# Charge and aromatic contacts at a basic site on a serine aminopeptidase S33 domain protein

The target is a serine aminopeptidase S33 domain-containing protein from Pseudomonadota. Its binding site poses a mixed chemical problem. Basic residues (Lys68, Arg99, Lys171, Arg232, Arg233, Arg272) lie near greasy and aromatic ones (Phe166, Phe180, Tyr157, Ile238), with a few acids such as Glu100 and Asp264 between them. A binder has to answer the positive charge and still cover the apolar surface. The binder here is a minibinder of 85 residues. Structures and changes in binding alike are computed, and none has been measured.

Target sequence: MIHSLALAFDSNTRDTWQFDEEPPLPARYFSEAFDAYRLEGRVLPAARRETQWPRLLAIHGARSDYTKLNPILYPLQKRGVASLSFSLSGHHQASGMKREATSLNHNLQEALRYADHLGPHLHAVLGHSLGGALALKVAQAHRASVKKIVLFCPALYPEEAYHKCFGAPFKEAISTPFGFLDSHSLTFLREFDGELMLIMGEYDALKSTDFGGIAGRSVGIANVQSKPFDERRVYSAIPFEVIDAIERSMTPQKLHKLVLPDCDHAIPSWLRANPTRAHGVANQVADFIGMP

Starting binder sequence: MKLIEVAKKLLKEGDGAQELLDFDGLSWEEVKEILKEYLSDYNAKEEDDKLKFWDKDEDDPDDPIIVAKKYDDDDNILIYFDSFY

Predicted structure:
Amino acid sequence: MIHSLALAFDSNTRDTWQFDEEPPLPARYFSEAFDAYRLEGRVLPAARRETQWPRLLAIHGARSDYTKLNPILYPLQKRGVASLSFSLSGHHQASGMKREATSLNHNLQEALRYADHLGPHLHAVLGHSLGGALALKVAQAHRASVKKIVLFCPALYPEEAYHKCFGAPFKEAISTPFGFLDSHSLTFLREFDGELMLIMGEYDALKSTDFGGIAGRSVGIANVQSKPFDERRVYSAIPFEVIDAIERSMTPQKLHKLVLPDCDHAIPSWLRANPTRAHGVANQVADFIGMP
Amino acid sequence: MKLIEVAKKLLKEGDGAQELLDFDGLSWEEVKEILKEYLSDYNAKEEDDKLKFWDKDEDDPDDPIIVAKKYDDDDNILIYFDSFY
């Protein structure tokens, strides 16, 4: 079954992993030529269904590799959810393409390569932050098969930003207040016939009234009530207005929201630090994705 | 030193990583020197109440990877990975 994915399953490059965390169940690794560079990735076969096609494509966030998502993907595997994940170019040292020569469009074409490989078996897409924006684009391209979208503190970008290389050009393209409203992903969400699970950290996507953020791009350091202190400072990394726009694009019956307590933008780190709660989140995600 | 352990954690975690620290027993000048020494493979720039670090191969100090912002009121710093938004 997995052999029919036409992936070149080679030895992994474990010494370049962002997180050196041994999978608790069998994993298959691949390294594949893509244009003038290589992509590294992994298939986690479903527990007790090792020949089943992966139904989930998982996309990590900025300055990360696919191991960033281990705290959600490993317990999902135990729950019978097989996944394919890979490392986006320009976000970790294992990438063969330099960050300043990489754009969101390059990352999107990479994600679409693996979405195309999964083809009609692609049922769910999962994305964290920047990977959330890419997950929405993949779901749009594969709307015939994708029925479940799982987003962890997703970003959303103006269409023009996709053609800007990371660094100052990209930062400039995303700096216009409300610029993300030009995203075609919002129109897609209004038409999407599947369901969206939106998972947010309590201390992310905070309103500008909680700090001196710019309306339409409310990011920055806010003061929040936190245990064990009455008040603490946190960096709110995703604009409230992005999350608000995503929510407003979905009917209530198709939107499932979960807010993680004492959690900021780094949801994978929170899951890694809180394994009992990570198991609970994975149970909810597995139930949401459903069995084939 | 807890400060260096935090910087290591942030570099490893990447997107969204942050930590709030008390710098009890250290001055801001001492904190800056420790961070600069540990992150010596990065460019550094002090701007107002912030110390910013970015890749040596990058000429743009306005696209930092790690930012350390001091708060004189309660002697702490927020160290965070800069947002891609």

Each variant below is built on the best design so far and compared with it.

## 1. Positions 17 and 82

The first variant combines alanine 17 to serine, in the first strand, with aspartate 82 to glutamate, in the C-terminal loop. Predicted affinity is higher, and this becomes the best design so far. Ser17 lies at the edge of contact with the target's Asp264 and Ala266, where Ala17 reached only Ala266. Asp82 forms a salt bridge with target Lys171, whereas Glu82 only grazes target Tyr235. The binder's Glu13 also gains packing on target Ser269. Since a salt bridge is lost, the contacts do not clearly explain the gain.

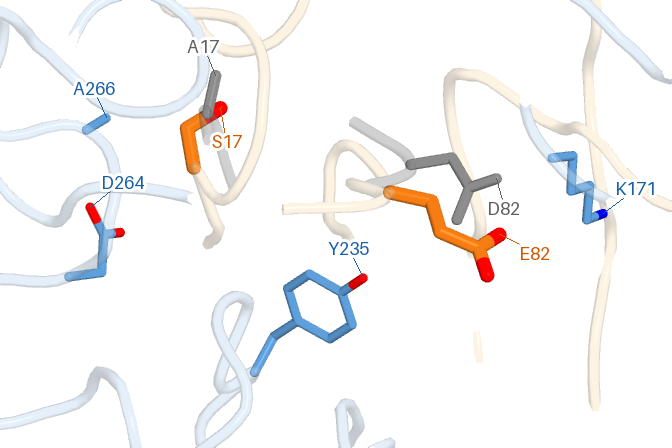
Close-up of alanine 17 to serine and aspartate 82 to glutamate, with the old side chains in gray, the new ones in orange, and target Lys171, Tyr235, Asp264 and Ala266 in blue. These views use one predicted model apiece and draw its polar contacts as dashes; a bond that most other predictions lack is treated as absent in the text.

## 2. Positions 15, 62 and 85

Three loop mutations come together: aspartate 15 to isoleucine, aspartate 62 to glutamate and tyrosine 85 to tryptophan. Predicted affinity is far lower, so the best design so far stands. Before the change, Asp15 sits loosely near target Arg63 and His265, the backbone of Asp62 hydrogen-bonds to target Lys171, and Tyr85 packs on target Tyr157, Ile238 and Pro239. The variant has no reliably modelled placement, so its own contacts cannot be read. One possible factor is that isoleucine removes a negative charge close to Arg63, but the three mutations cannot be separated.

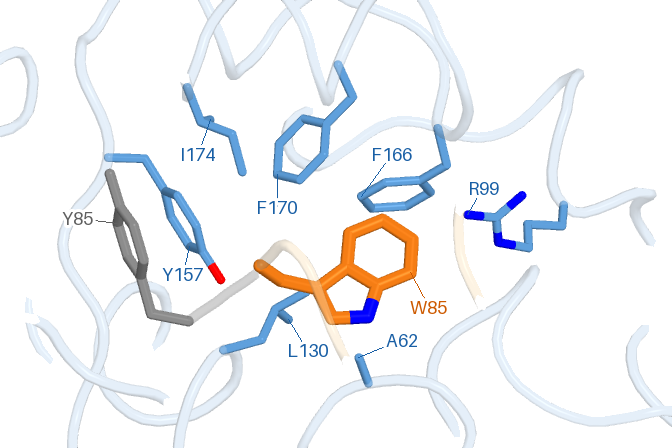
Close-up of tyrosine 85 to tryptophan, with target Ala62, Arg99, Leu130, Tyr157, Phe166, Phe170 and Ile174.

## 3. Positions 71, 73 and 82

This variant carries tyrosine 71 to phenylalanine, aspartate 73 to valine and glutamate 82 to isoleucine. Predicted affinity is far lower, and the best design so far is unchanged. Tyr71, in the fourth strand, packs on target Arg233, and Asp73, in the loop that follows, forms a salt bridge with the same arginine. Glu82 only grazes target Tyr235. The model of the variant is too uncertain to show what replaces these contacts. Valine cannot pair with Arg233 by charge, which probably contributes to the loss.

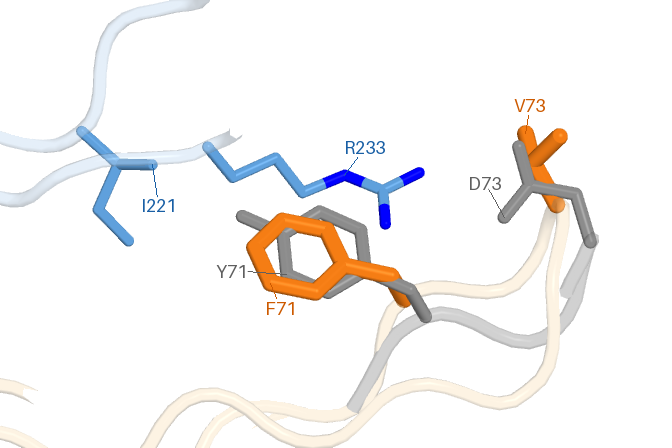
Close-up of tyrosine 71 to phenylalanine and aspartate 73 to valine, laid onto the earlier design's pose, with target Ile221 and Arg233.

## 4. Positions 18, 61 and 62

Here glutamine 18 becomes methionine, proline 61 becomes aspartate and aspartate 62 becomes phenylalanine. Predicted affinity is higher, and the variant is carried forward as the best design so far. In the first strand, Gln18 packs on target Val234, Tyr235 and Asp264, and Met18 keeps no steady contact. In the loop, Asp61 gains a backbone-to-backbone hydrogen bond with target Ala168, and Phe62 packs on target Arg99, Glu100, Phe166 and Gly167. Elsewhere Asp15 gains a salt bridge with target Lys68, while Asp63 loses one with target Arg99. An aromatic ring beside Phe166 plausibly helps, though no single mutation can take the credit.

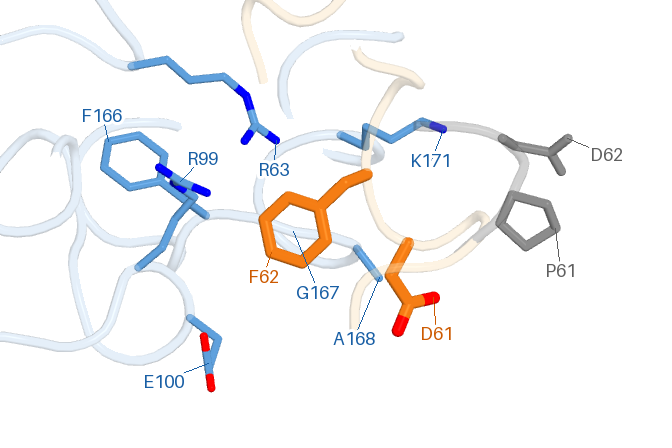
Close-up of proline 61 to aspartate and aspartate 62 to phenylalanine, with the old binder laid onto the new pose and target Arg63, Arg99, Glu100, Phe166, Gly167, Ala168 and Lys171.

## 5. Positions 19 and 64

The mutations are glutamate 19 to histidine and proline 64 to alanine. Predicted affinity is far lower, leaving the best design so far in place. Glu19, in the first strand, grips target Arg233 through a salt bridge, packing and a side-chain hydrogen bond to its backbone. Pro64, in a loop, has no steady target contact. No dependable pose emerges for the variant. Histidine lacks glutamate's negative charge, a likely handicap beside an arginine.

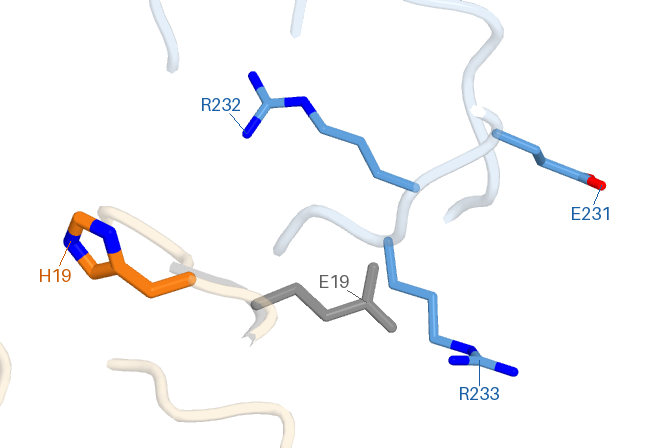
Close-up of glutamate 19 to histidine, laid onto the earlier design's pose, with target Glu231, Arg232 and Arg233.

## 6. Positions 63 and 71

Aspartate 63 is changed to glycine and tyrosine 71 to methionine. Predicted affinity is far lower, and the best design so far remains. Asp63, in a loop, forms a salt bridge with target Lys171, while Gly63 offers only a backbone hydrogen bond to target Arg63. Met71 still packs on target Arg233, as Tyr71 does. Met18 gains packing on target Arg233, Val234 and Tyr235, but Glu13 loses its salt bridge with target Arg272. The loss of acidic pairing probably outweighs the new packing.

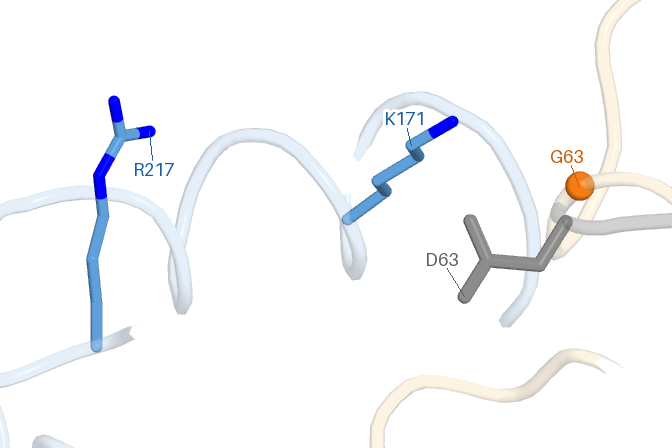
Close-up of aspartate 63 to glycine, with target Lys171 and Arg217.

## 7. Positions 19 and 60

Glutamate 19 changes again, this time to tyrosine, alongside aspartate 60 to glycine. Predicted affinity is far lower, so the best design so far is kept. Tyr19 has no steady target contact in place of Glu19's salt bridge and hydrogen bond to target Arg233. Position 60, in a loop, keeps its backbone hydrogen bond to target Lys171. Met18 again gains packing, while Glu13 loses its salt bridge with target Arg272. Tyrosine is neutral, so the likeliest weakness is again unanswered charge at Arg233.

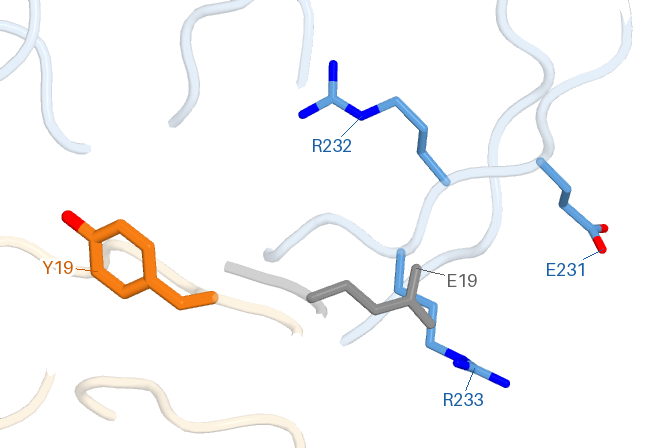
Close-up of glutamate 19 to tyrosine, with target Glu231, Arg232 and Arg233.

## 8. Positions 13 and 60

This pair is glutamate 13 to glutamine and aspartate 60 to glutamine. Predicted affinity is far lower, and the best design so far holds. Glu13, in the first helix, packs on target Phe19 and Ser269, forms a salt bridge with target Arg272, and hydrogen-bonds to target Lys68 through its backbone. Asp60 contributes a backbone hydrogen bond to target Lys171. The variant's placement is unresolved. Glutamine is close to glutamate in size but uncharged, so losing the pairing with Arg272 is a reasonable suspect.

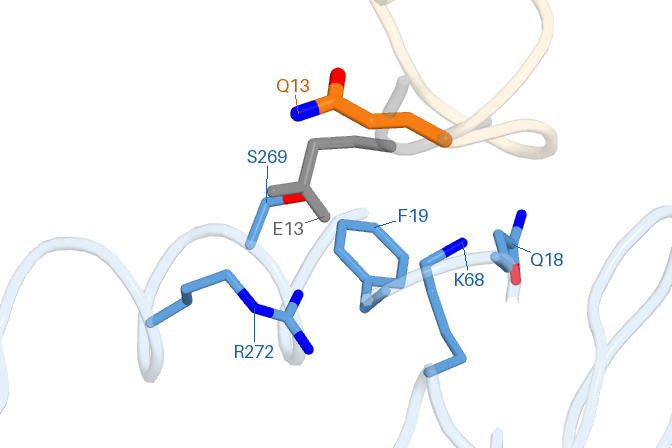
Close-up of glutamate 13 to glutamine, with target Gln18, Phe19, Lys68, Ser269 and Arg272.

## 9. Positions 63, 84 and 85

Three loop residues change: aspartate 63 to asparagine, phenylalanine 84 to tryptophan and tyrosine 85 to methionine. Predicted affinity is far lower, and the best design so far stays as it is. Asp63 forms a salt bridge with target Lys171, Phe84 packs on target Ala237 and His265, and Tyr85 packs on target Phe166 and Phe170. The replacements cannot be placed with confidence. Asparagine has no charge to offer Lys171, which may matter, but the separate effects remain unknown.

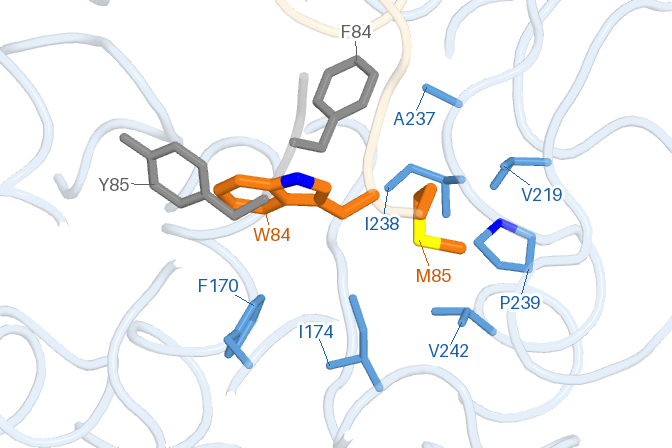
Close-up of phenylalanine 84 to tryptophan and tyrosine 85 to methionine, laid onto the earlier design's pose, with target Phe170, Ile174, Val219, Ala237, Ile238, Pro239 and Val242.

## 10. Positions 19, 78 and 81

The variant joins glutamate 19 to methionine, leucine 78 to arginine and phenylalanine 81 to leucine. Predicted affinity is far lower, and the best design so far is retained. Glu19 holds target Arg233, Leu78 in the fifth strand packs on target Ile221 and Arg233, and Phe81 packs on target Arg63. The new contacts are not reliably modelled. Removing an acid and adding a base near Arg233 probably creates unfavorable charge.

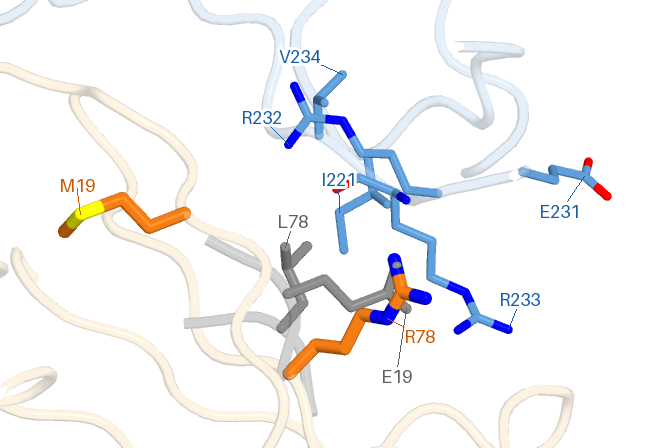
Close-up of glutamate 19 to methionine and leucine 78 to arginine, laid onto the earlier design's pose, with target Ile221, Glu231, Arg232, Arg233 and Val234.

## 11. Positions 58 and 85

Glutamate 58 is replaced by methionine and tyrosine 85 by serine, both in loops. Predicted affinity is far lower, and the best design so far is unchanged. Glu58 forms salt bridges with target Arg63 and Arg99, whereas Met58 packs on target Glu100. Tyr85 packs on target Phe166 and Phe170, while Ser85 makes only marginal contacts, including target Ala155 and Tyr157. The binder also shifts on the target, and Glu13 loses its salt bridge with Arg272. Losing acidic partners for the arginines likely hurts, although the shift blurs the cause.

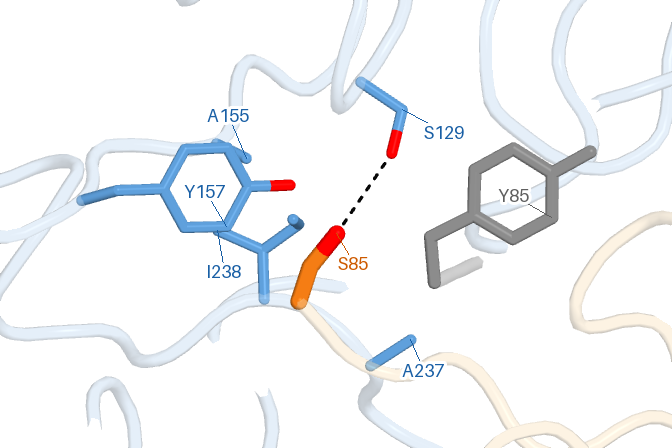
Close-up of tyrosine 85 to serine, with the old binder laid onto the new pose and target Ser129, Ala155, Tyr157, Ala237 and Ile238.

## 12. Positions 21, 38 and 62

Leucine 21 and tyrosine 38 both become lysine, and phenylalanine 62 returns to aspartate. Predicted affinity is lower, so the best design so far keeps its place. Leu21 and Tyr38 have no steady target contact, and of their replacements only Lys21 grazes the target, at Glu231. Phe62 packs on target Arg99, Glu100, Phe166 and Gly167, but Asp62 merely brushes Gly167 and Ala168. Asp61 also loses its contacts with target Ala168. The small polar side chain probably covers the aromatic surface less well, though the lysines may contribute.

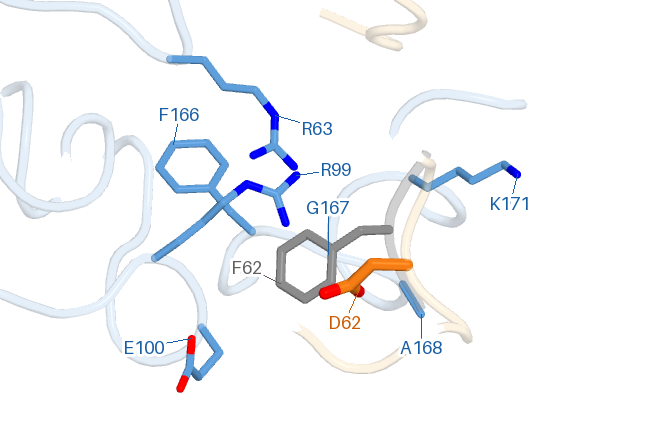
Close-up of phenylalanine 62 to aspartate, with target Arg63, Arg99, Glu100, Phe166, Gly167, Ala168 and Lys171.

## 13. Positions 48 and 81

The mutations are aspartate 48 to glutamate and phenylalanine 81 to alanine, both in loops. Predicted affinity is higher, and this variant becomes the best design so far. Position 48 has no steady target contact before or after. Phe81 packs on target Arg63, while Ala81 only skims Arg63 and Tyr235. Nearby, Glu82 packs on target Tyr235, the backbone of Ser83 hydrogen-bonds to Tyr235, and Phe84 packs on target Lys171. Salt bridges from Asp55 to target Arg99 and from Asp63 to target Lys171 disappear. The smaller side chain may let its neighbors sit closer, but the mixed contacts do not settle the matter.

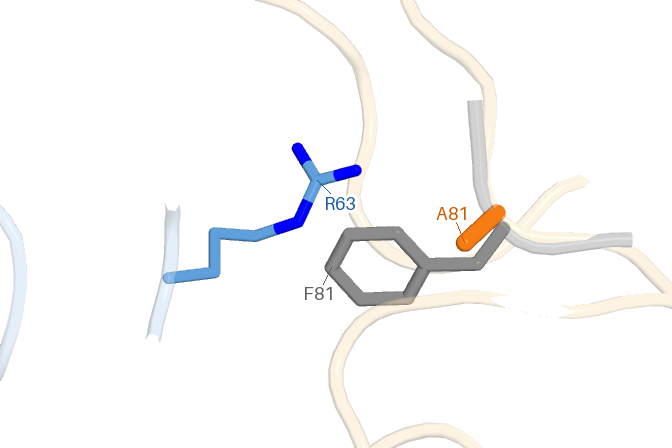
Close-up of phenylalanine 81 to alanine, with target Arg63.

## 14. Positions 14 and 74

Glycine 14 is changed to threonine and aspartate 74 to glutamate, both in loops. Predicted affinity is far lower, and the best design so far stands. Gly14 hydrogen-bonds to target Arg63 through its backbone, while Thr14 packs on Arg63 and uses its side chain to bond to that residue's backbone. Glu74 keeps the salt bridge that Asp74 forms with target Arg233. Ser17, however, loses hydrogen bonds to target Tyr235 and Asp264. That loss may contribute, but the local contacts alone do not explain so large a drop.

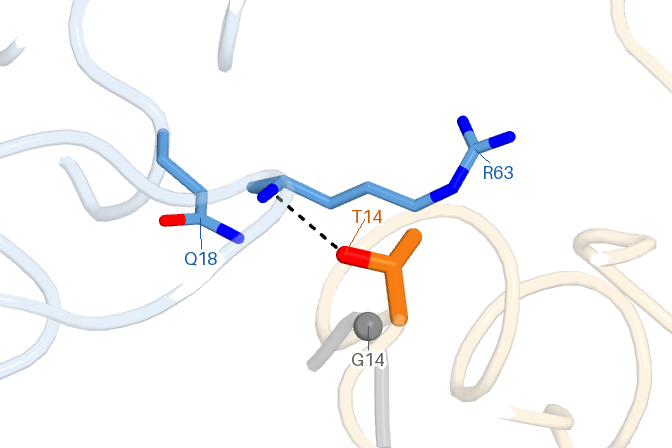
Close-up of glycine 14 to threonine, with target Gln18 and Arg63.

## The final design

The overall best is the variant with glutamate 48 and alanine 81, which also carries serine 17, methionine 18, aspartate 61, phenylalanine 62 and glutamate 82. Its predicted affinity is far higher than that of the starting design.

Final binder sequence: MKLIEVAKKLLKEGDGSMELLDFDGLSWEEVKEILKEYLSDYNAKEEEDKLKFWDKDEDDDFDPIIVAKKYDDDDNILIYAESFY

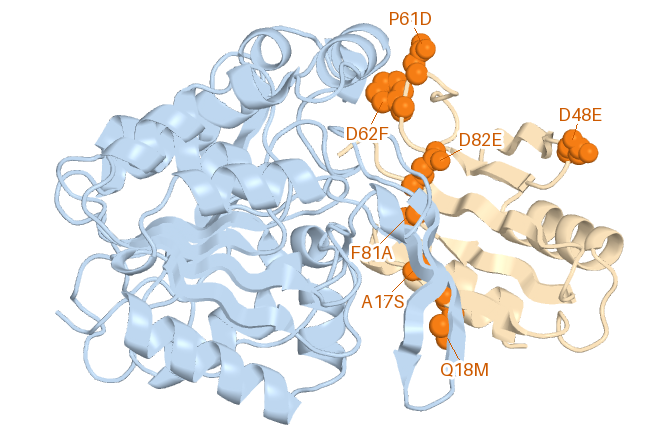
The whole final complex, with the target in pale blue, the binder in pale orange, and the side chains that differ from the start as orange spheres.

## What this target wants from a binder

The predictions favor acidic side chains facing the target's basic residues. Glu19 is the most consistent case: histidine, tyrosine and methionine all accompany large losses, always with other mutations. Glu13 opposite Arg272, Glu58 opposite Arg99 and Asp74 opposite Arg233 belong to the same pattern. Asp63 is less certain. Glycine and asparagine there coincide with large losses, yet the final design does without its salt bridge to Lys171.

Position 62 favors phenylalanine against Arg99 and Phe166, since aspartate is worse in both directions of the exchange, though with different companions. Position 85 favors tyrosine over tryptophan, methionine or serine, so neither aromaticity nor bulk alone appears sufficient. Tyr71 and Leu78 are best kept for packing around Arg233. Position 17 suits a small polar serine, which hydrogen-bonds to Tyr235 and Asp264 in the final model, and position 81 suits a small alanine.

The predictions advise against neutralizing the acids that face arginine or lysine, placing a new positive charge near Arg233, and altering Gly14. Most mutations were tested in groups, so these are preferences to test one at a time.